Substitutions in a helical minibinder against a DUF448 domain-containing protein

The target is a DUF448 domain-containing protein from the Terrabacteria group, and the sequence used here may be only one domain of it. The binder is a 93-residue minibinder.

Target sequence: MADRHLRARDGGRGWLVSTPESPGGGPAATRLPLRTCVGCRRRRPRPDLVRLVAGVAGAVILDIPARAPGRGAYLCRDSGVACLRAAQRRRSLSRSLRVRENDIDPETLGPQLRELAEEDSPSPP

Starting binder sequence: QSERERLIRRIRRLLRRIERELQRRYGGESGLTRRLIREVAERAIRRVRRSSERAIRRRARQLDEDVDRILYYFVLEIRNKLIFRLRRRRRRQ

The predicted pose of the binder on its target:
Amino acid sequence: MADRHLRARDGGRGWLVSTPESPGGGPAATRLPLRTCVGCRRRRPRPDLVRLVAGVAGAVILDIPARAPGRGAYLCRDSGVACLRAAQRRRSLSRSLRVRENDIDPETLGPQLRELAEEDSPSPP
Amino acid sequence: QSERERLIRRIRRLLRRIERELQRRYGGESGLTRRLIREVAERAIRRVRRSSERAIRRRARQLDEDVDRILYYFVLEIRNKLIFRLRRRRRRQ
């Protein structure tokens, strides 16, 4: 909840407006754009993927709202840890984001990707 | 060099600004928030110190042209780490 209102005092707009809780998807008949997971190479609708970007210092971070400008890459949300490993073996994530492989920290990203996958799963009864 | 040092000072100013905003929102977690901001700052500064002169000039131009974008990237990284750490704490209770 509190993250929704974190923004720059200089009147910056929107860098905190899009929270992960914003309504997703359009009308039921609308086809969603496809993107390719850089790990498993399957094409998936964008809501099934999580976007990654390179930050100012080159650190690769999740862009959960998918609103950061610039170059992005995608991993499957439901298997993000496995797809991250595959992308690192292929060096496809570093190539896609034009960063060094050392800029990709699986110890930071893995737990975050695991958390995302768990949020999308229904709880067992 | 002076471009590198100027960039480091600007990054420190941005991160202090972000800290004030995050402390306002996550005041009950001020110690964790401060630690995560310090971790991000140290990594960012270390990377700038090791960057080529071309990379320094590119990063300085990006900051000059669109400071809101740069703030968004820092906030995104820190917020991800903060929320994840808070969620892990709750699951361990």
């Amino acid at each position: 909840m509190a993250d929704r209102h974190l923004r720059a005092r200089d009147g910056g707009r929107g860098w905190l407006v899009s929270t992960p809780e914003s309504p997703g998807g359009g009308p039921a008949a609308t086809r969603l754009p496809l993107r390719t997971c850089v790990g498993c190479r399957r094409r998936r609708p964008r809501p099934d993927l999580v976007r990654l970007v390179a930050g100012v210092a080159g650190a690769v971070i999740l862009d959960i709202p998918a609103r950061a400008p610039g170059r992005g890459a995608y991993l499957c949300r439901d298997s993000g840890v496995a797809c991250l490993r595959a992308a690192q073996r292929r060096r496809s994530l570093s190539r896609s984001l034009r960063v060094r492989e050392n800029d990709i920290d699986p110890e930071t990203l893995g737990p975050q990707l695991r958390e995302l996958a768990e949020e999308d799963s229904p709880s067992p009864p | 060099q002076s471009e590198r040092e100027r960039l480091i000072r600007r990054i420190r100013r941005l991160l202090r600004r972000i800290e004030r905003e995050l402390q306002r929102r996550y005041g009950g977690e001020s110690g964790l928030t401060r630690r995560l901001i310090r971790e991000v700052a140290e990594r960012a500064i270390r990377r700038v110190r090791r960057s080529s002169e071309r990379a320094i000039r590119r990063r300085a131009r990006q900051l000059d042209e669109d400071v809101d974008r740069i703030l968004y990237y820092f906030v995104l990284e820190i917020r991800n780490k903060l929320i994840f750490r808070l969620r892990r704490r709750r699951r361990r209770q």

Everything said here about structure or binding is a plausible estimate from computer modelling; none of it has been measured.

In the starting model, the binder is a bundle of four helices, and helix 4 provides most of the interface. Its Y72, Y73, I70 and F74 lie against target residues such as V53, V56 and A68. Further along, L76 and E77 meet the target's I61, and F84, R87 and R91 face a target helix containing P111, Q112, E115, E118 and E119. Helix 2 adds R47, which forms a salt bridge with the target's D103. Helix 3 adds R59, whose side chain hydrogen-bonds to the backbone of V56.

Each trial changes the best-scoring design so far, called the template. A variant replaces the template only if it scores above it.

The first trial makes the substitution G to P at position 27, in the loop between helices 1 and 2. G27 has no steady contact with the target. The variant scores far above the template and becomes the new one. P27 touches nothing on the target either, but the pose shifts: binder R43 now hydrogen-bonds to the backbone of V56, while R59 loses its own bond there. Proline is more rigid than glycine, so a stiffer loop may be the cause, though the contacts don't prove it.

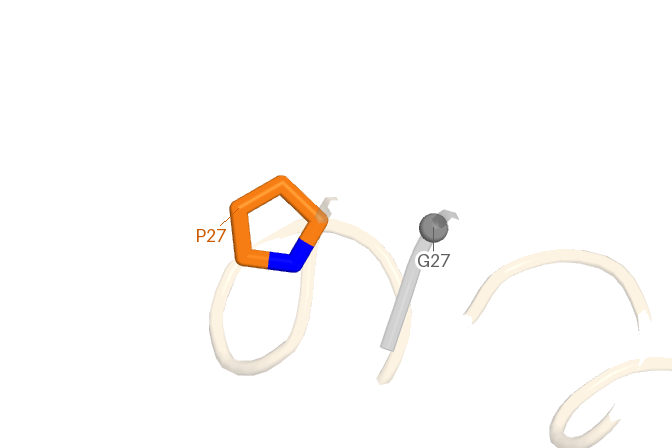
G to P at position 27, with the old side chain gray and the new one orange; no target residue, which would be blue, is close enough to be drawn. Here and below, any dashes link polar atoms that lie close in one sampled model; the discussion ignores those that don't recur across predictions.

Next comes E to F at position 77, on helix 4, where E77 rests against the target's I61. The variant scores far below the template, which stays. The model gives no reliable placement for it, so its new contacts can't be read. Loss of the negative charge may matter here, but that is only an inference.

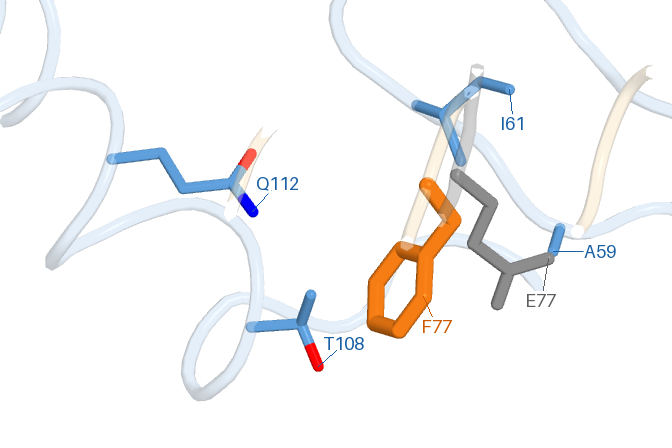
E to F at position 77, with the target's A59, I61, T108 and Q112.

The third trial combines R to S at position 59, R to S at position 69 and L to M at position 76. In the template, R59 makes slight contact with the target's A57 and G58, R69 lies against P69, and L76 covers I61 and D63. The trio scores below the template and is dropped. S59 and S69 keep only faint contacts, while M76 touches I61 and P65. R43 trades its V56 bond for a salt bridge with D105 and a hydrogen bond to T108. The short serines probably cover less of the target, but the trial can't separate the three changes.

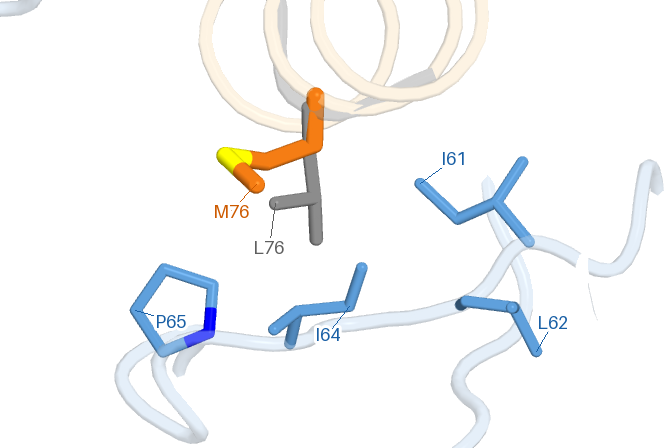
L to M at position 76, with the old binder laid onto the new pose and the target's I61, L62, I64 and P65.

Another trio follows: A to I at position 44, F to Q at position 74 and R to K at position 87. A44 only grazes the target's A57, F74 covers V56, and R87 contacts E115 and E119, with a salt bridge to the latter. The result scores far below the template, so none of the three is kept. I44 changes little, and K87 keeps its salt bridge with E119 but leaves E115. Q74 loses V56 altogether, perhaps because a polar side chain suits that nonpolar residue less well. R43 also loses its bond to V56, and the share of each substitution is unknown.

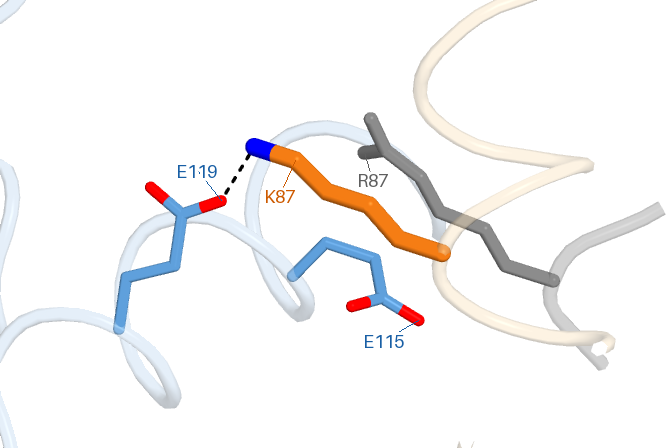
R to K at position 87, with the target's E115 and E119.

The fifth trial joins R to E at position 47, Y to I at position 72 and E to L at position 77. R47 contacts A57 and forms a salt bridge with D103; Y72 rests on A68, and E77 on I61. Together they score far below the template, which remains. The variant has no dependable modelled pose. A glutamate at 47 would put negative charge where arginine had paired with the acidic D103, a likely handicap, though the other two changes may contribute.

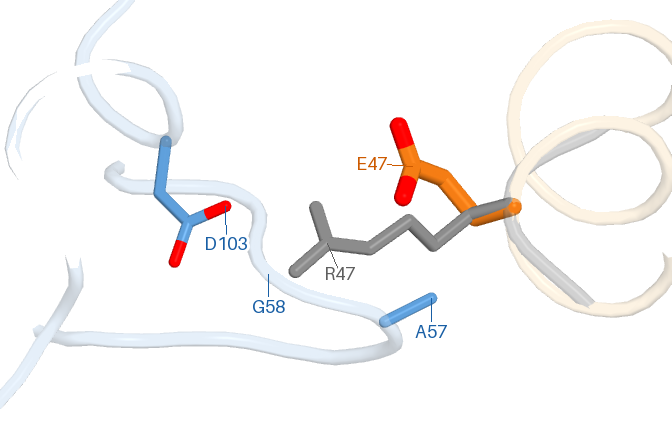
R to E at position 47, with the variant laid onto the earlier design's pose and the target's A57, G58 and D103.

Position 74 is then tested alone, F to Y. F74 sits against the target's V56. The variant scores above the template and replaces it. Y74 keeps the V56 contact, neighboring Y73 gains P69, and F84 gives up P111. These small exchanges don't clearly explain the gain.

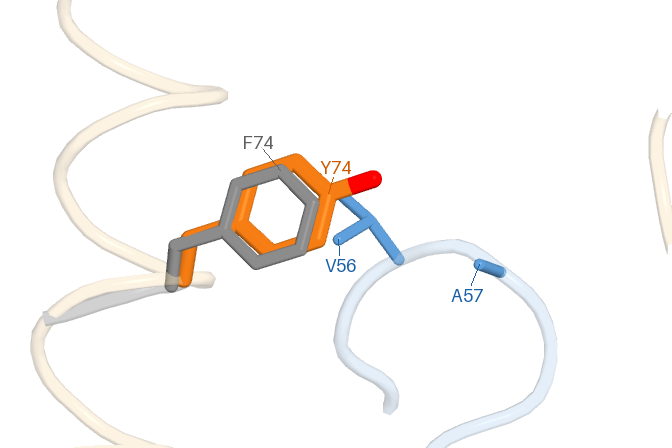
F to Y at position 74, with the target's V56 and A57.

One residue back, the substitution is Y to M at position 73. Y73 touches G55, V56 and P69, and its side chain hydrogen-bonds to the backbone of P69. The variant scores far below the template and is set aside. M73 reaches V53 and V56 but has no bond to P69, and R43 loses its bonds to the backbone of V56 and A57. Methionine has neither tyrosine's ring nor its hydroxyl, which probably accounts for part of the loss.

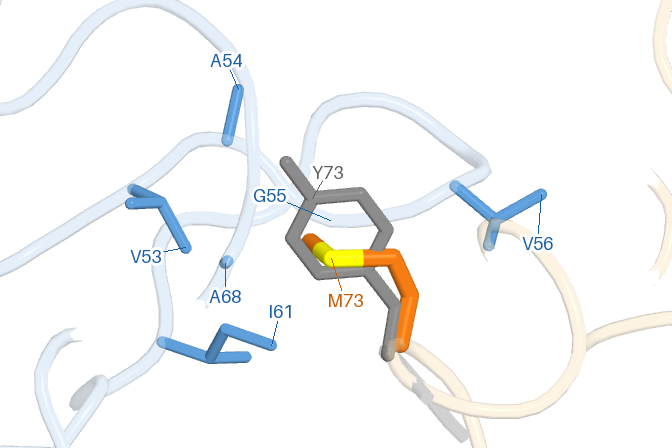
Y to M at position 73, with the old binder laid onto the new pose and the target's V53, A54, G55, V56, I61 and A68.

Three helix 4 changes come together in the eighth trial: I to V at position 70, E to R at position 77 and R to E at position 91. I70 covers V56, E77 meets I61, and R91 forms salt bridges with E115 and E118. The combination scores far below the template, which stands. Its pose is too uncertain to read. E91 would bring negative charge toward two target glutamates, a plausible problem, but no single change can be blamed.

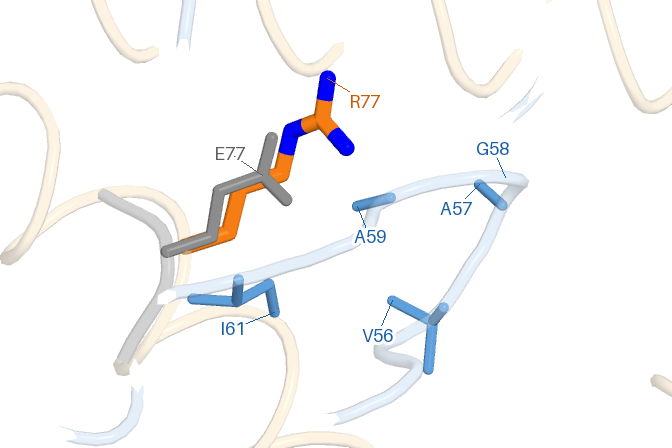
E to R at position 77, with the variant laid onto the earlier design's pose and the target's V56, A57, G58, A59 and I61.

Y to V at position 72 is tried next, by itself. Y72 lies over A68 and P69. This version scores below the template and is not carried forward. V72 keeps A68 but loses P69, as might be expected of a smaller side chain. Elsewhere, L76 gains L62 and F84 gains P111, without making up the difference.

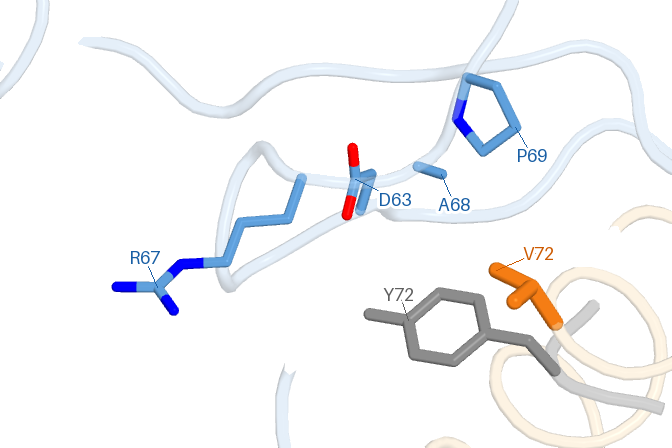
Y to V at position 72, with the target's D63, R67, A68 and P69.

In the tenth trial, position 76 changes from L to Y. L76 contacts the target's I61 and D63. The variant scores far below the template, which is retained. No trustworthy pose emerges; tyrosine's larger, more polar side chain may simply not fit where leucine did.

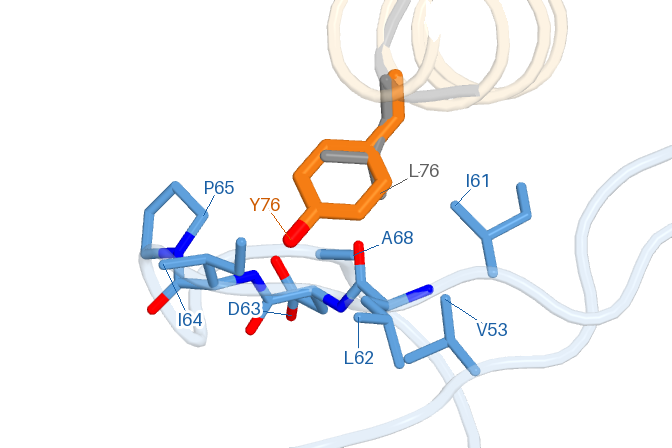
L to Y at position 76, with the variant laid onto the earlier design's pose and the target's V53, I61, L62, D63, I64, P65 and A68.

The next trial makes R to L at position 59, K to E at position 81 and F to V at position 84. R59 now has no steady contact, K81 makes only light contact with T108 and Q112, and F84 touches I64, Q112 and E115. The trio scores above the template, and all three are carried forward. L59 now covers V56, a natural match between nonpolar side chains. E81 hydrogen-bonds to Q112, and V84 swaps I64 for P111. R43 loses its backbone bonds to V56 and A57, so the gain comes despite some losses, and it can't be assigned to one substitution.

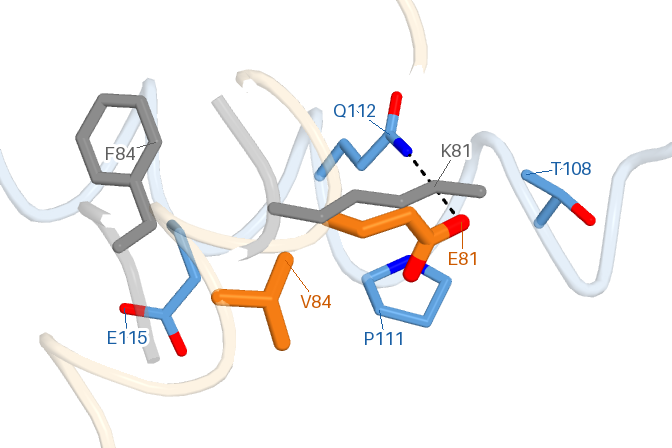
F to V at position 84 and K to E at position 81, with the old binder laid onto the new pose and the target's T108, P111, Q112 and E115.

E to A at position 3, on helix 1, changes a residue with no steady target contact. The score is about level with the template, which is kept. A3 touches nothing either, which fits the flat result, although the pose shifts and binder R50 comes near the target's R100, a pairing of like charges.

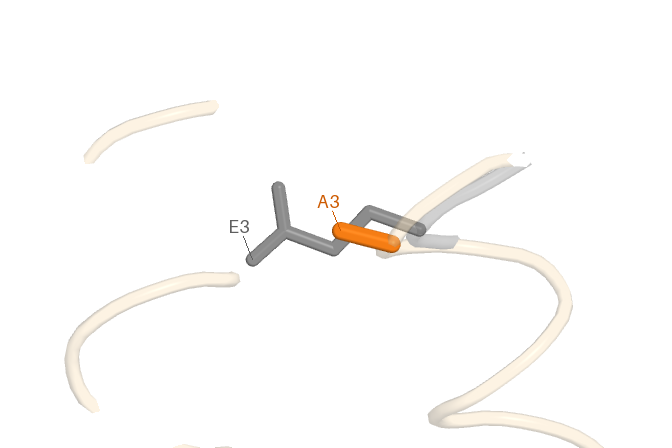
E to A at position 3; no target residue is close enough to be drawn.

Position 74 returns with Y to V. Y74 rests against V56. The variant scores far below the template and is discarded. V74 makes only marginal contact with V56, probably because it is smaller and has no ring. Y72 gains a hydrogen bond to D63 but leaves P69, and Y73 gains A68.

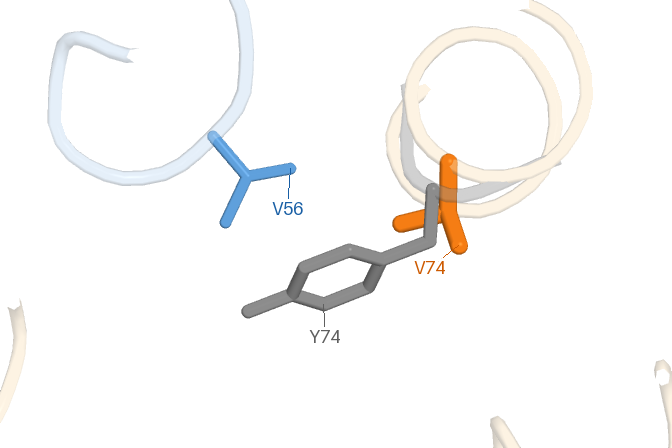
Y to V at position 74, with the target's V56.

The fourteenth trial combines I to V at position 45, A to R at position 55 and N to G at position 80. I45 and A55 have no steady contact, while N80 touches Q112 and its side chain hydrogen-bonds to the backbone of L62. The variant scores above the template, and all three changes are adopted. V45 still contacts nothing, and G80 gives up the L62 bond. R55 contacts A57, hydrogen-bonds to its backbone and forms a salt bridge with D103, where opposite charges meet. That makes R55 a likely contributor, though not a proven one.

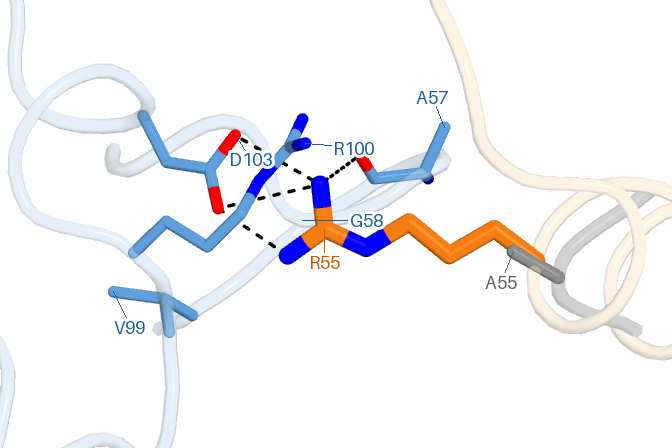
A to R at position 55, with the target's A57, G58, V99, R100 and D103.

Y to Q at position 72 removes a ring that covers A68 and P69. The result scores about the same as the template, which stays in place. Q72 has only a weak contact with P69, while V75 gains W15, which may partly offset the loss.

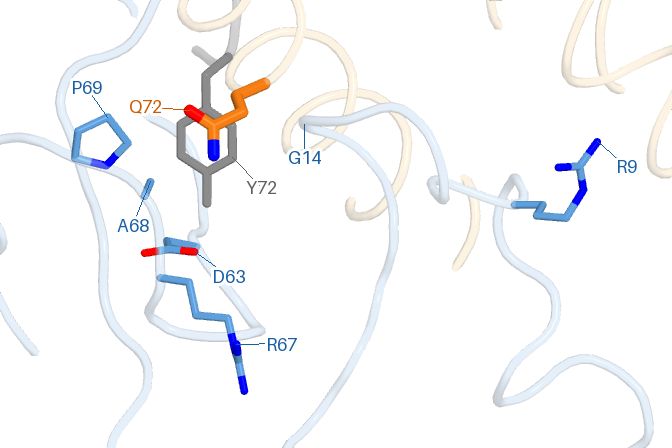
Y to Q at position 72, with the target's R9, G14, D63, R67, A68 and P69.

The sixteenth trial pairs Y to F at position 72 with L to F at position 7 and E to D at position 39. Y72 contacts A68 and P69; L7 and E39 have no steady contact. The score again matches the template's closely, and the changes are not kept. F72 touches R67 and A68, and L59 gains A57, but R55 loses its salt bridge with D103 and R69 leaves P69. The contacts don't show why these shifts leave the score level.

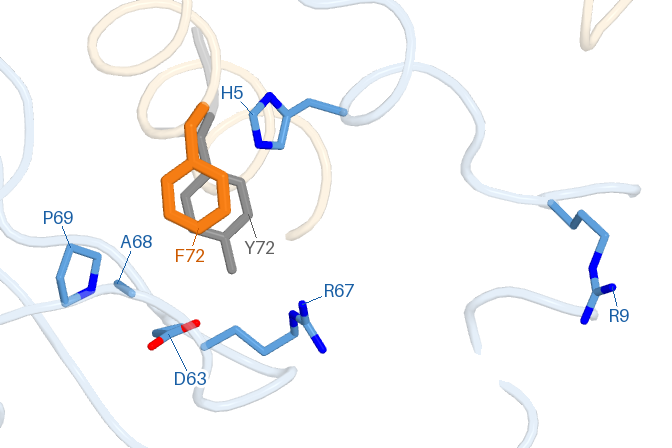
Y to F at position 72, with the target's H5, R9, D63, R67, A68 and P69.

The best design overall is therefore the template set in the fourteenth trial. It carries P27, V45, R55, L59, Y74, G80, E81 and V84, and it scores far above the starting design.

Final binder sequence: QSERERLIRRIRRLLRRIERELQRRYPGESGLTRRLIREVAERAVRRVRRSSERRIRRLARQLDEDVDRILYYYVLEIRGELIVRLRRRRRRQ

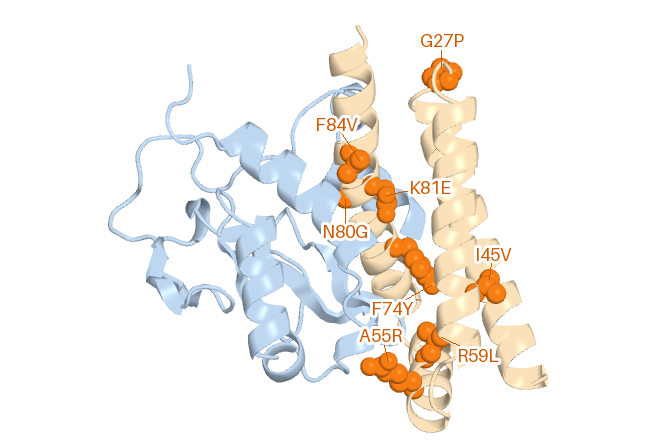
The whole final complex, with the target pale blue, the binder pale orange and the side chains that differ from the start shown as orange spheres.

What does this target want from a binder? The predictions favor a helix 4 that lays a mostly nonpolar and aromatic face against V56, I61 and A68. Position 73 favors tyrosine over methionine. Position 74 favors tyrosine over phenylalanine and strongly over valine; glutamine also fares badly there, though only in a trio. Position 76 favors leucine: tyrosine alone scores far lower, and methionine appears only in a losing trio. Position 72 is more forgiving, since glutamine matches tyrosine, while valine scores lower.

E77 is best left alone. Phenylalanine fails there by itself, and leucine and arginine fail in combinations.

Around the target's acidic residues, the predictions favor positive charge. R47 and R55 face D103, while R87 and R91 face E115, E118 and E119. Glutamate at 47 or 91 appears only in poorly scoring trios, so avoiding it is sensible but not separately tested. An acid is not excluded everywhere, as E81 contacts Q112 in a successful trio. That same trio supports a nonpolar L59 near V56 and a smaller V84 near P111 and Q112, without isolating either.

Finally, not every useful change touches the target. Proline at position 27 brings a large predicted gain from a loop with no contacts, while alanine at position 3 makes almost no difference.